Substitutions in a minibinder against a DUF1871 protein

The target was a DUF1871 domain-containing protein from Bacillales.

Target sequence: MVNKFLKDNYKKTFTIVEEIINQWDPLDLLAIDCPCDEYEFEIRQVAAAALRIDNAEELVREITEILYKAFDEDFKKSKDCLEIANKITNRLIS

Starting binder sequence: SPGYKKIIEILYELLRIVARLRGGPDPEKQRILVKIINMLKDMEEKKKVERKDVIEILKMMIEVLQ

Predicted starting complex, target first:
Amino acid sequence: MVNKFLKDNYKKTFTIVEEIINQWDPLDLLAIDCPCDEYEFEIRQVAAAALRIDNAEELVREITEILYKAFDEDFKKSKDCLEIANKITNRLIS
Amino acid sequence: SPGYKKIIEILYELLRIVARLRGGPDPEKQRILVKIINMLKDMEEKKKVERKDVIEILKMMIEVLQ
Repeated sequence: MVNKFLKDNYKKTFTIVEEIINQWDPLDLLAIDCPCDEYEFEIRQVAAAALRIDNAEELVREITEILYKAFDEDFKKSKDCLEIANKITNRLIS
Repeated sequence: SPGYKKIIEILYELLRIVARLRGGPDPEKQRILVKIINMLKDMEEKKKVERKDVIEILKMMIEVLQ
């Protein structure tokens, strides 16, 4: 059973990841008024990785891969995936 | 302002309505929405709107709503 501390950590992690990914809007879907949960699947994947992976360098690599696989065929945002992964990781360890 | 720019603005406004009416995330419909966005960006870059491109975009919008 997940206790309150672990659930609170997930909520904080999810909120940080959500803020960054939604502000990034890699497919421009939020810009055309898609609902704010448009990227929720990817946000959950990144949040789960952040709770599982303790090493910052490993976490950056995993998040980069998640974002690249999710958004590779879109608006040529592949260069941004590493930048976003670093931003997420830095927010989580600060 | 150029006439093509106004047409593109109207298509973006319609696309926003379609996005709100679609409901929740759907992978197939997400791909269609991204394709429409790419076509609109291409029209903006070329500063040109062709009738056939408008027709294709409208057909894709109908598909999203179905």

All structures and changes in binding described here were computed, not measured.

1. The first variant combined R16N and V34K. In the starting design, the initial reference, Arg16 of binder helix 1 lay against target Ile32 and Asp33, and Val34 of helix 2 against target Leu27 and Phe75. The pair was predicted to weaken binding greatly and was dropped. No reliable complex emerged. Shortening the side chain at 16 or bringing a charge to a hydrophobic patch could each have been responsible.

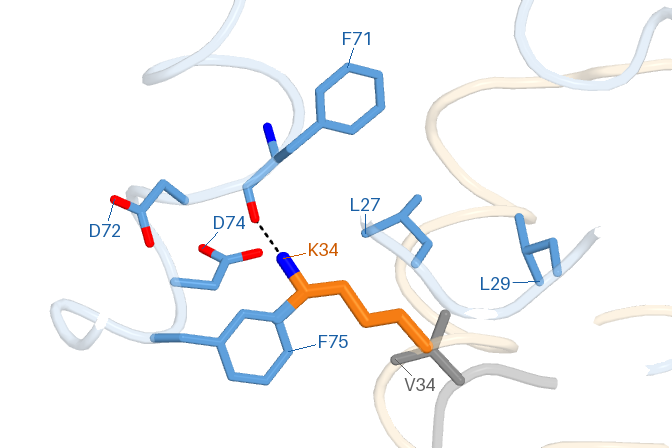
V34K near target Leu27, Leu29 and Phe75, with the old side chain in gray, the new one in orange and target residues in blue. In every panel, a dashed line is a polar contact in that particular model; the text counts only contacts that most of the models share.

2. Q30R and V34Y both altered helix 2. Binder Gln30 had touched target Leu27 and Leu29 and hydrogen-bonded to Glu38, while binder Val34 met target Leu27 and Phe75. The variant was about level by the score, so the reference stayed. Arg30 kept both leucine contacts and traded the hydrogen bond for a salt bridge to target Glu42, and Tyr34 kept the valine's partners. One polar interaction may have compensated for the other.

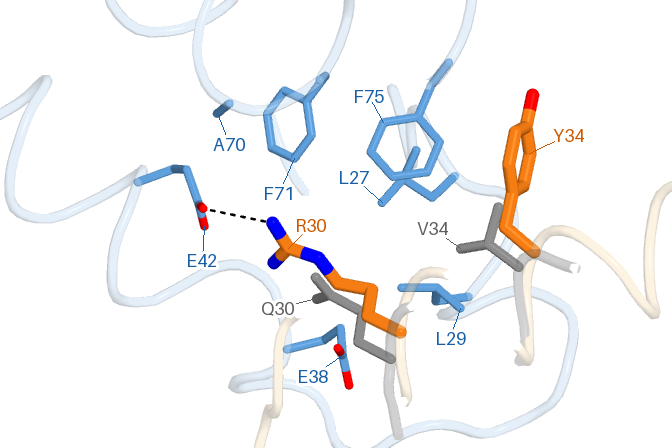
Q30R and V34Y with target Leu27, Leu29, Glu38, Glu42 and Phe75.

3. V34I added one carbon to the helix 2 valine that rested on target Leu27 and Phe75. Predicted binding was essentially unchanged, and the substitution was not kept. Ile34 touched the same two residues, and binder Leu33 gained a contact with target Ile32. The patch seemed to accept a larger hydrophobic side chain without rewarding it.

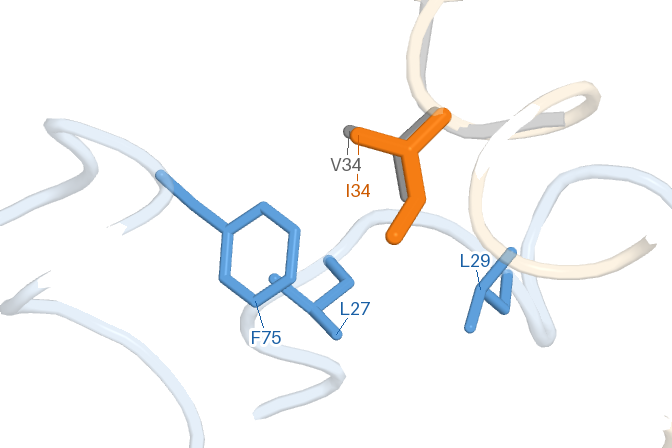
V34I beside target Leu27, Leu29 and Phe75.

4. R22K was paired with K47G. Arg22 in helix 1 had formed a salt bridge with target Glu38, whereas Lys47, in a binder loop, had no lasting contact with the target. This variant was far superior by the score and became the reference. Neither new residue engaged the target consistently, but target Glu38 gained a hydrogen bond from the backbone of binder Gly24. Binder Gln30 also settled against Glu38 and hydrogen-bonded to its backbone. Removing the bulky guanidinium group may have let these neighbors approach, although the effect could not be separated from that of Gly47.

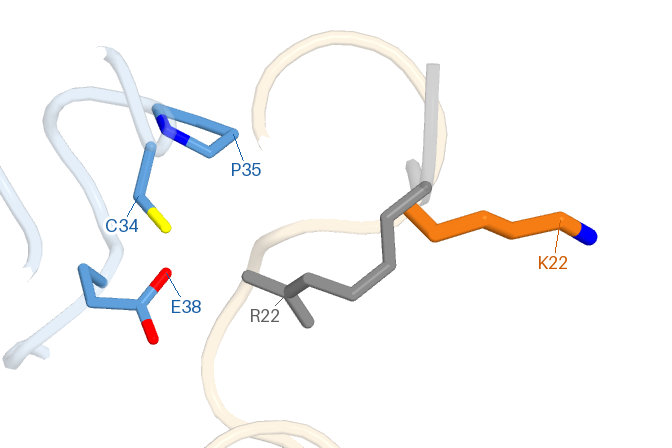
R22K with target Cys34, Pro35 and Glu38.

5. I37R replaced a helix 2 isoleucine that sat against target Asp28 and Ile32. It was predicted to weaken binding severely relative to the new reference, and the binder could not be placed with confidence. Arginine might in principle have paired with Asp28, but the loss of a compact hydrophobic partner for Ile32 probably mattered more.

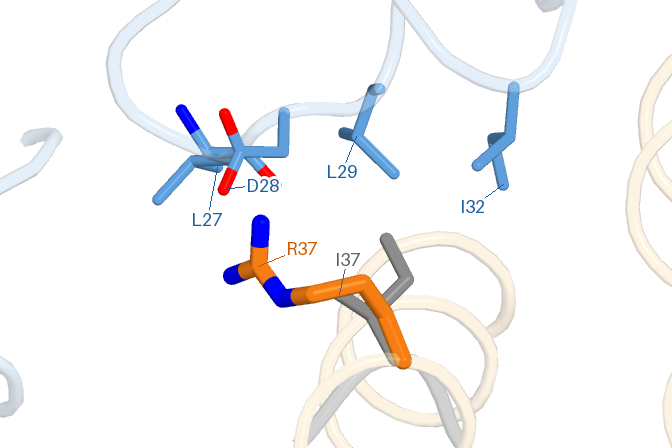
I37R overlaid on the reference pose, with target Leu27, Asp28, Leu29 and Ile32.

6. R16Y put an aromatic ring in helix 1 where the arginine had run alongside target Ile32 and Asp33. By the score, the variant was far inferior to the reference. Its binding mode was too uncertain to assign contacts. Arginine plausibly suited this spot because it offered a flexible aliphatic stem to Ile32 and a positive charge near Asp33, a combination tyrosine lacks.

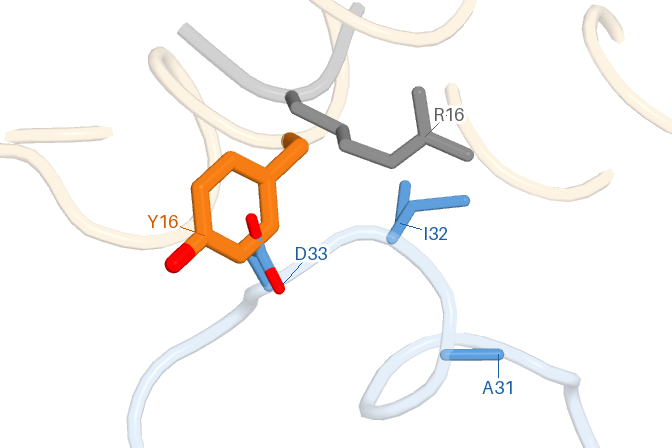
R16Y superimposed on the reference pose, beside target Ala31, Ile32 and Asp33.

7. R16P and Q30I changed one residue in each contacting helix. Binder Arg16 had touched target Ile32 and Asp33, and binder Gln30 had touched target Leu29 and Glu38, hydrogen-bonding to the latter's side chain and backbone. Predicted binding weakened sharply, and both were discarded. Pro16 touched only Asp33, and Ile30 only Glu38, without hydrogen bonds. Binder Ala19 lost its packing against target Ile32, binder Arg20 its packing against Asp33, and binder Gly24 its bond to Glu38. New salt bridges from binder Lys22 and Arg31 to target Glu38 and Asp74, respectively, did not compensate, nor did binder Pro25 reaching Glu38. Proline probably strained helix 1, and isoleucine could not replace the amide's bonds, but their shares of the loss were unresolved.

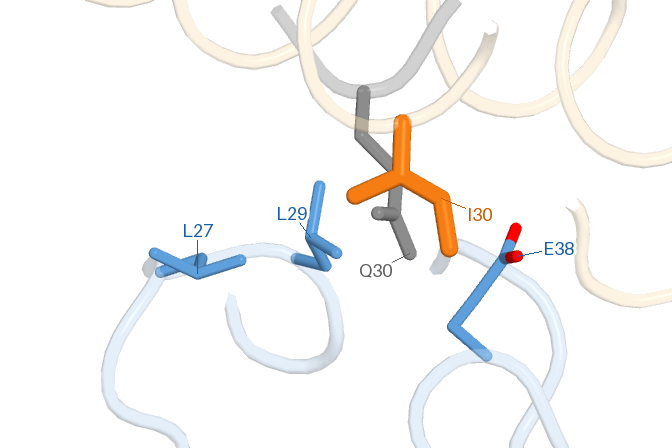
Q30I with target Leu27, Leu29 and Glu38.

8. R20E reversed the charge of a helix 1 residue that had both leaned on target Asp33 and formed a salt bridge with it. The result was far inferior by the score, leaving the reference in place. No dependable bound arrangement was found. The likely cause was that an attractive pair had become two carboxylates repelling each other.

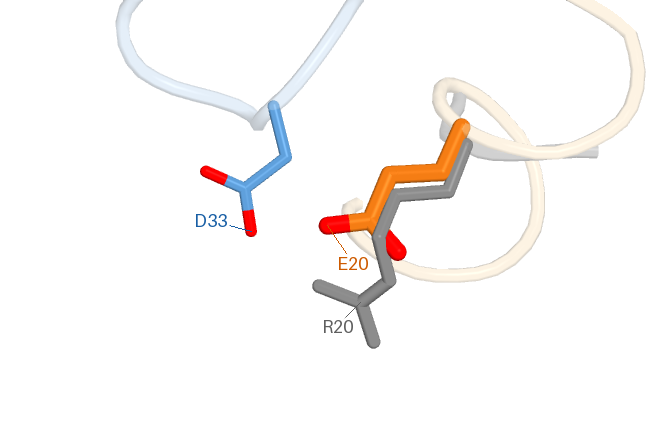
R20E laid onto the reference pose next to target Asp33.

9. P25R came with I37N. In the reference, Pro25 in the loop between binder helices 1 and 2 touched target Glu40, and Ile37 in helix 2 touched target Asp28 and Ile32. Together they were predicted to weaken binding greatly and were not retained. The binder shifted, with Arg25 hydrogen-bonding to the target's Glu38 backbone, contacting Phe41 and pairing with Glu42, while Asn37 only grazed its former partners. Binder Lys22 gained a salt bridge to target Glu38 and binder Gln30 reached target Phe71, but binder Gly24 and Leu33 lost their hold on target Glu38 and Leu29, respectively. The new contacts apparently could not make up for the disturbed hydrophobic fit.

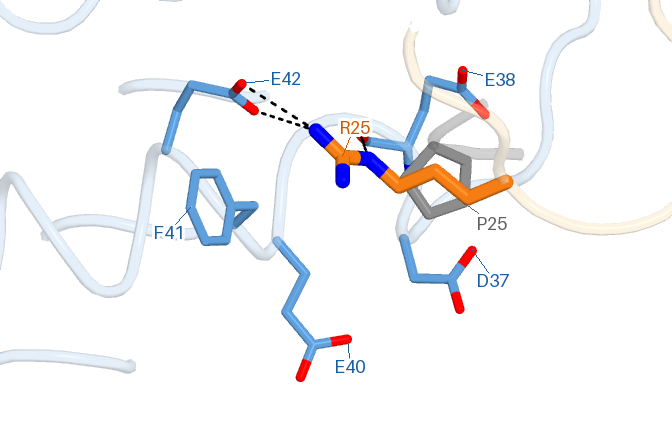
P25R among target Asp37, Glu38, Glu40, Phe41 and Glu42.

10. Q30H altered only the helix 2 glutamine that lay against target Leu29 and Glu38 and hydrogen-bonded to both the backbone and side chain of Glu38. The variant proved far inferior to the reference by the score and gave no trustworthy complex. Histidine can also form hydrogen bonds, but its rigid ring probably could not reproduce the reach and geometry of the amide.

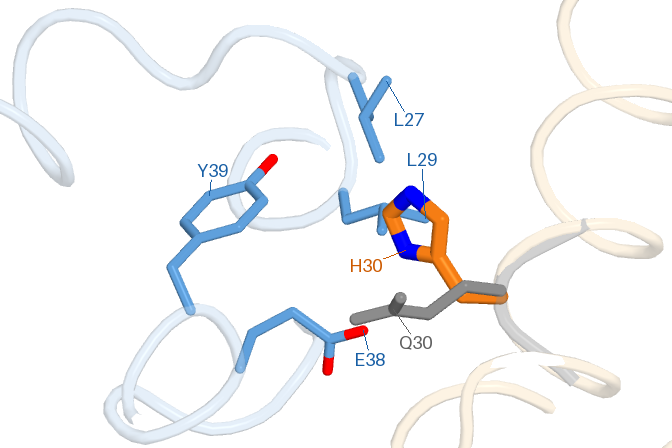
Q30H overlaid on the reference pose, with target Leu27, Leu29, Glu38 and Tyr39.

11. E28K reversed the charge of binder Glu28, a helix 2 residue with no persistent target contact. The substitution was predicted to strengthen binding, and this variant became the reference. Lys28 made no stable contact either. Nearby, binder Lys22 formed a salt bridge with target Glu38 and binder Pro25 came against the same residue, while the hydrogen bond from binder Gly24 disappeared. Direct contact at position 28 did not explain the gain, but a more positive binder may have better complemented this acidic site.

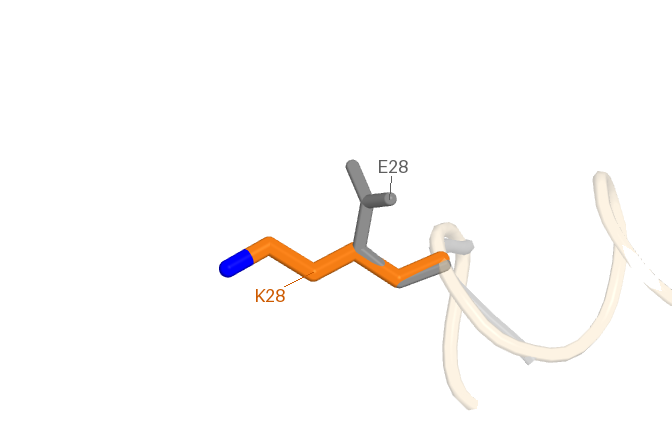
E28K on the binder, with no target residue close enough to be drawn.

12. K41M exchanged the helix 2 lysine that formed a salt bridge with target Asp28 for an uncharged side chain of similar shape. Predicted binding was much weaker than for the updated reference, so the lysine stayed. Met41 found no regular partner on the target, which suggested that the charged tip was what made this position useful.

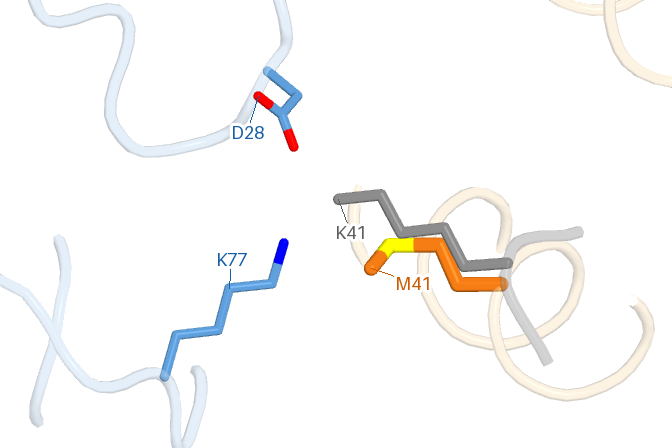
K41M with target Asp28 and Lys77.

13. L15G and R16Y changed adjacent helix 1 residues, both of which had touched target Ile32, with Arg16 also meeting target Asp33. By the score this pair was far inferior, and it was set aside. The binder's position on the target was uncertain. Glycine may have removed hydrophobic cover and loosened the helix, but R16Y alone had been very damaging in variant 6, so the cost of L15G remained unknown.

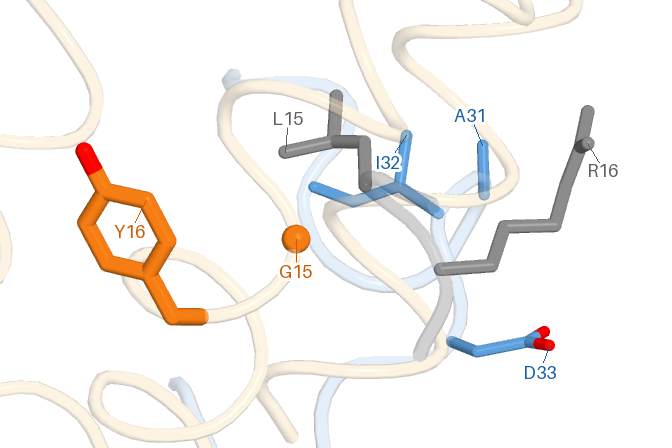
L15G and R16Y superimposed on the reference pose, near target Ala31, Ile32 and Asp33.

14. R16Y was tried alone again, now in the presence of Lys28, replacing the helix 1 arginine that contacted target Ile32 and Asp33. It was again predicted to weaken binding greatly and was rejected. No credible docking resulted. Extra positive charge elsewhere on the binder did not rescue it, which pointed to a local role for Arg16.

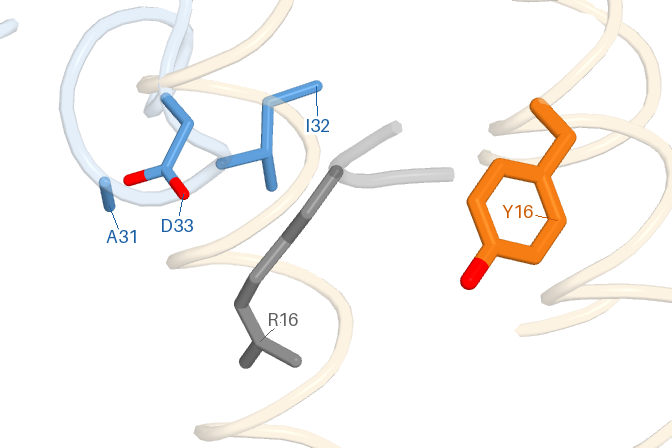
R16Y laid onto the reference pose, with target Ala31, Ile32 and Asp33.

15. P25G was combined with R31E. Binder Pro25 had rested on target Asp37, Glu38 and Glu40, while Arg31 in helix 2 had no sustained contact. The variant was far inferior by the score, and the reference was retained. Its contacts could not be assigned reliably. Glycine may have made the binder loop too flexible, and glutamate may have been repelled by the acidic target surface, but neither was tested alone.

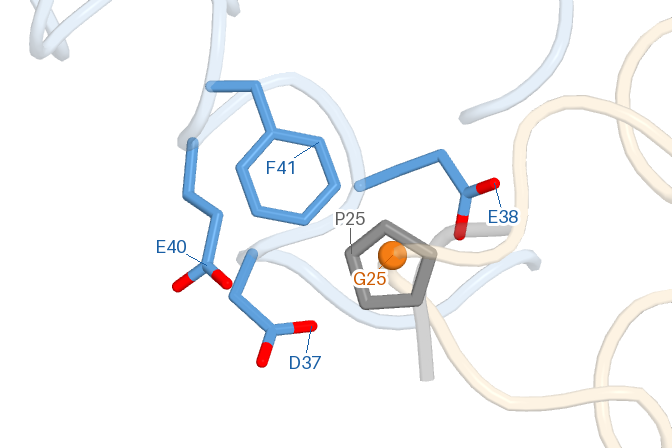
P25G overlaid on the reference pose, beside target Asp37, Glu38, Glu40 and Phe41.

16. R16M and R20K replaced two helix 1 arginines. Arg16 had touched target Ile32 and Asp33, and Arg20 had lain against Asp33 in a salt bridge. The pair was predicted to weaken binding and was not adopted. Met16 kept only the Ile32 contact, and Lys20 scarcely reached Asp33. Binder Gly24 regained its bond to target Glu38, but binder Lys22 lost its salt bridge and binder Pro25 drew away from target Asp37 and Glu38. A looser grip on Asp33 was the likely cause, perhaps softened by keeping a flexible hydrophobic chain at 16 and a positive charge at 20.

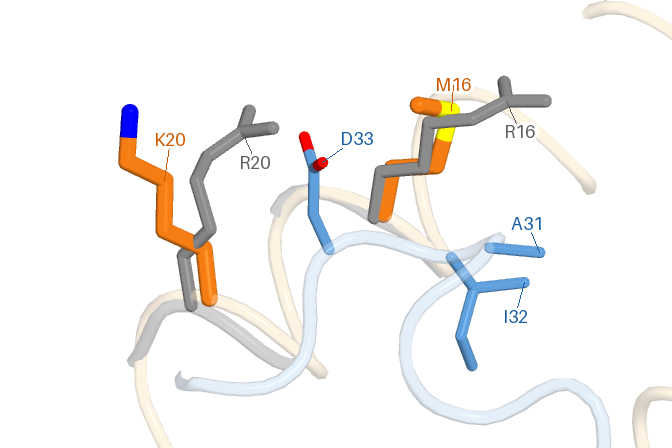
R16M and R20K with target Ala31, Ile32 and Asp33.

The best design was variant 11, carrying R22K, E28K and K47G. It was far superior to the starting design by the score, and its interface was predicted with confidence.

Final binder sequence: SPGYKKIIEILYELLRIVARLKGGPDPKKQRILVKIINMLKDMEEKGKVERKDVIEILKMMIEVLQ

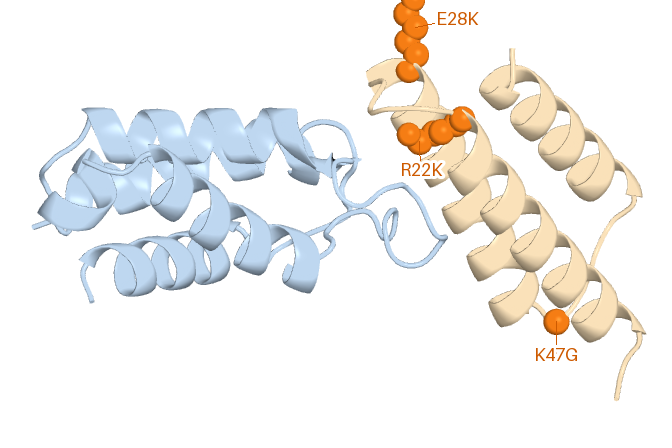
The whole final complex, with the target in pale blue, the binder in pale orange and the side chains changed by R22K, E28K and K47G as orange spheres.

Overall, the predictions favored hydrophobic cover for the target's loop, bordered by partners for its acidic residues. Binder Leu15, Arg16, Ala19, Leu33 and Ile37 surrounded target Ile32, while binder Leu33 and Val34 covered target Leu29 and Leu27, with position 34 tolerating a larger hydrophobic side chain. Arginines were favored at 16 and 20 beside target Asp33, and lysine at 41 opposite target Asp28. Target Glu38 was best served by a hydrogen-bonding glutamine at 30, supported by binder Lys22 and Pro25, although arginine at 30 had been tolerated alongside V34Y in the starting design.

The predictions disfavored tyrosine at 16, an acid at 20, histidine at 30, arginine at 37 and loss of the charge at 41. Replacing Pro25 or putting asparagine at 37 also fared badly, though only in combined variants. Both gains left the hydrophobic center intact and coincided with rearranged contacts around target Glu38.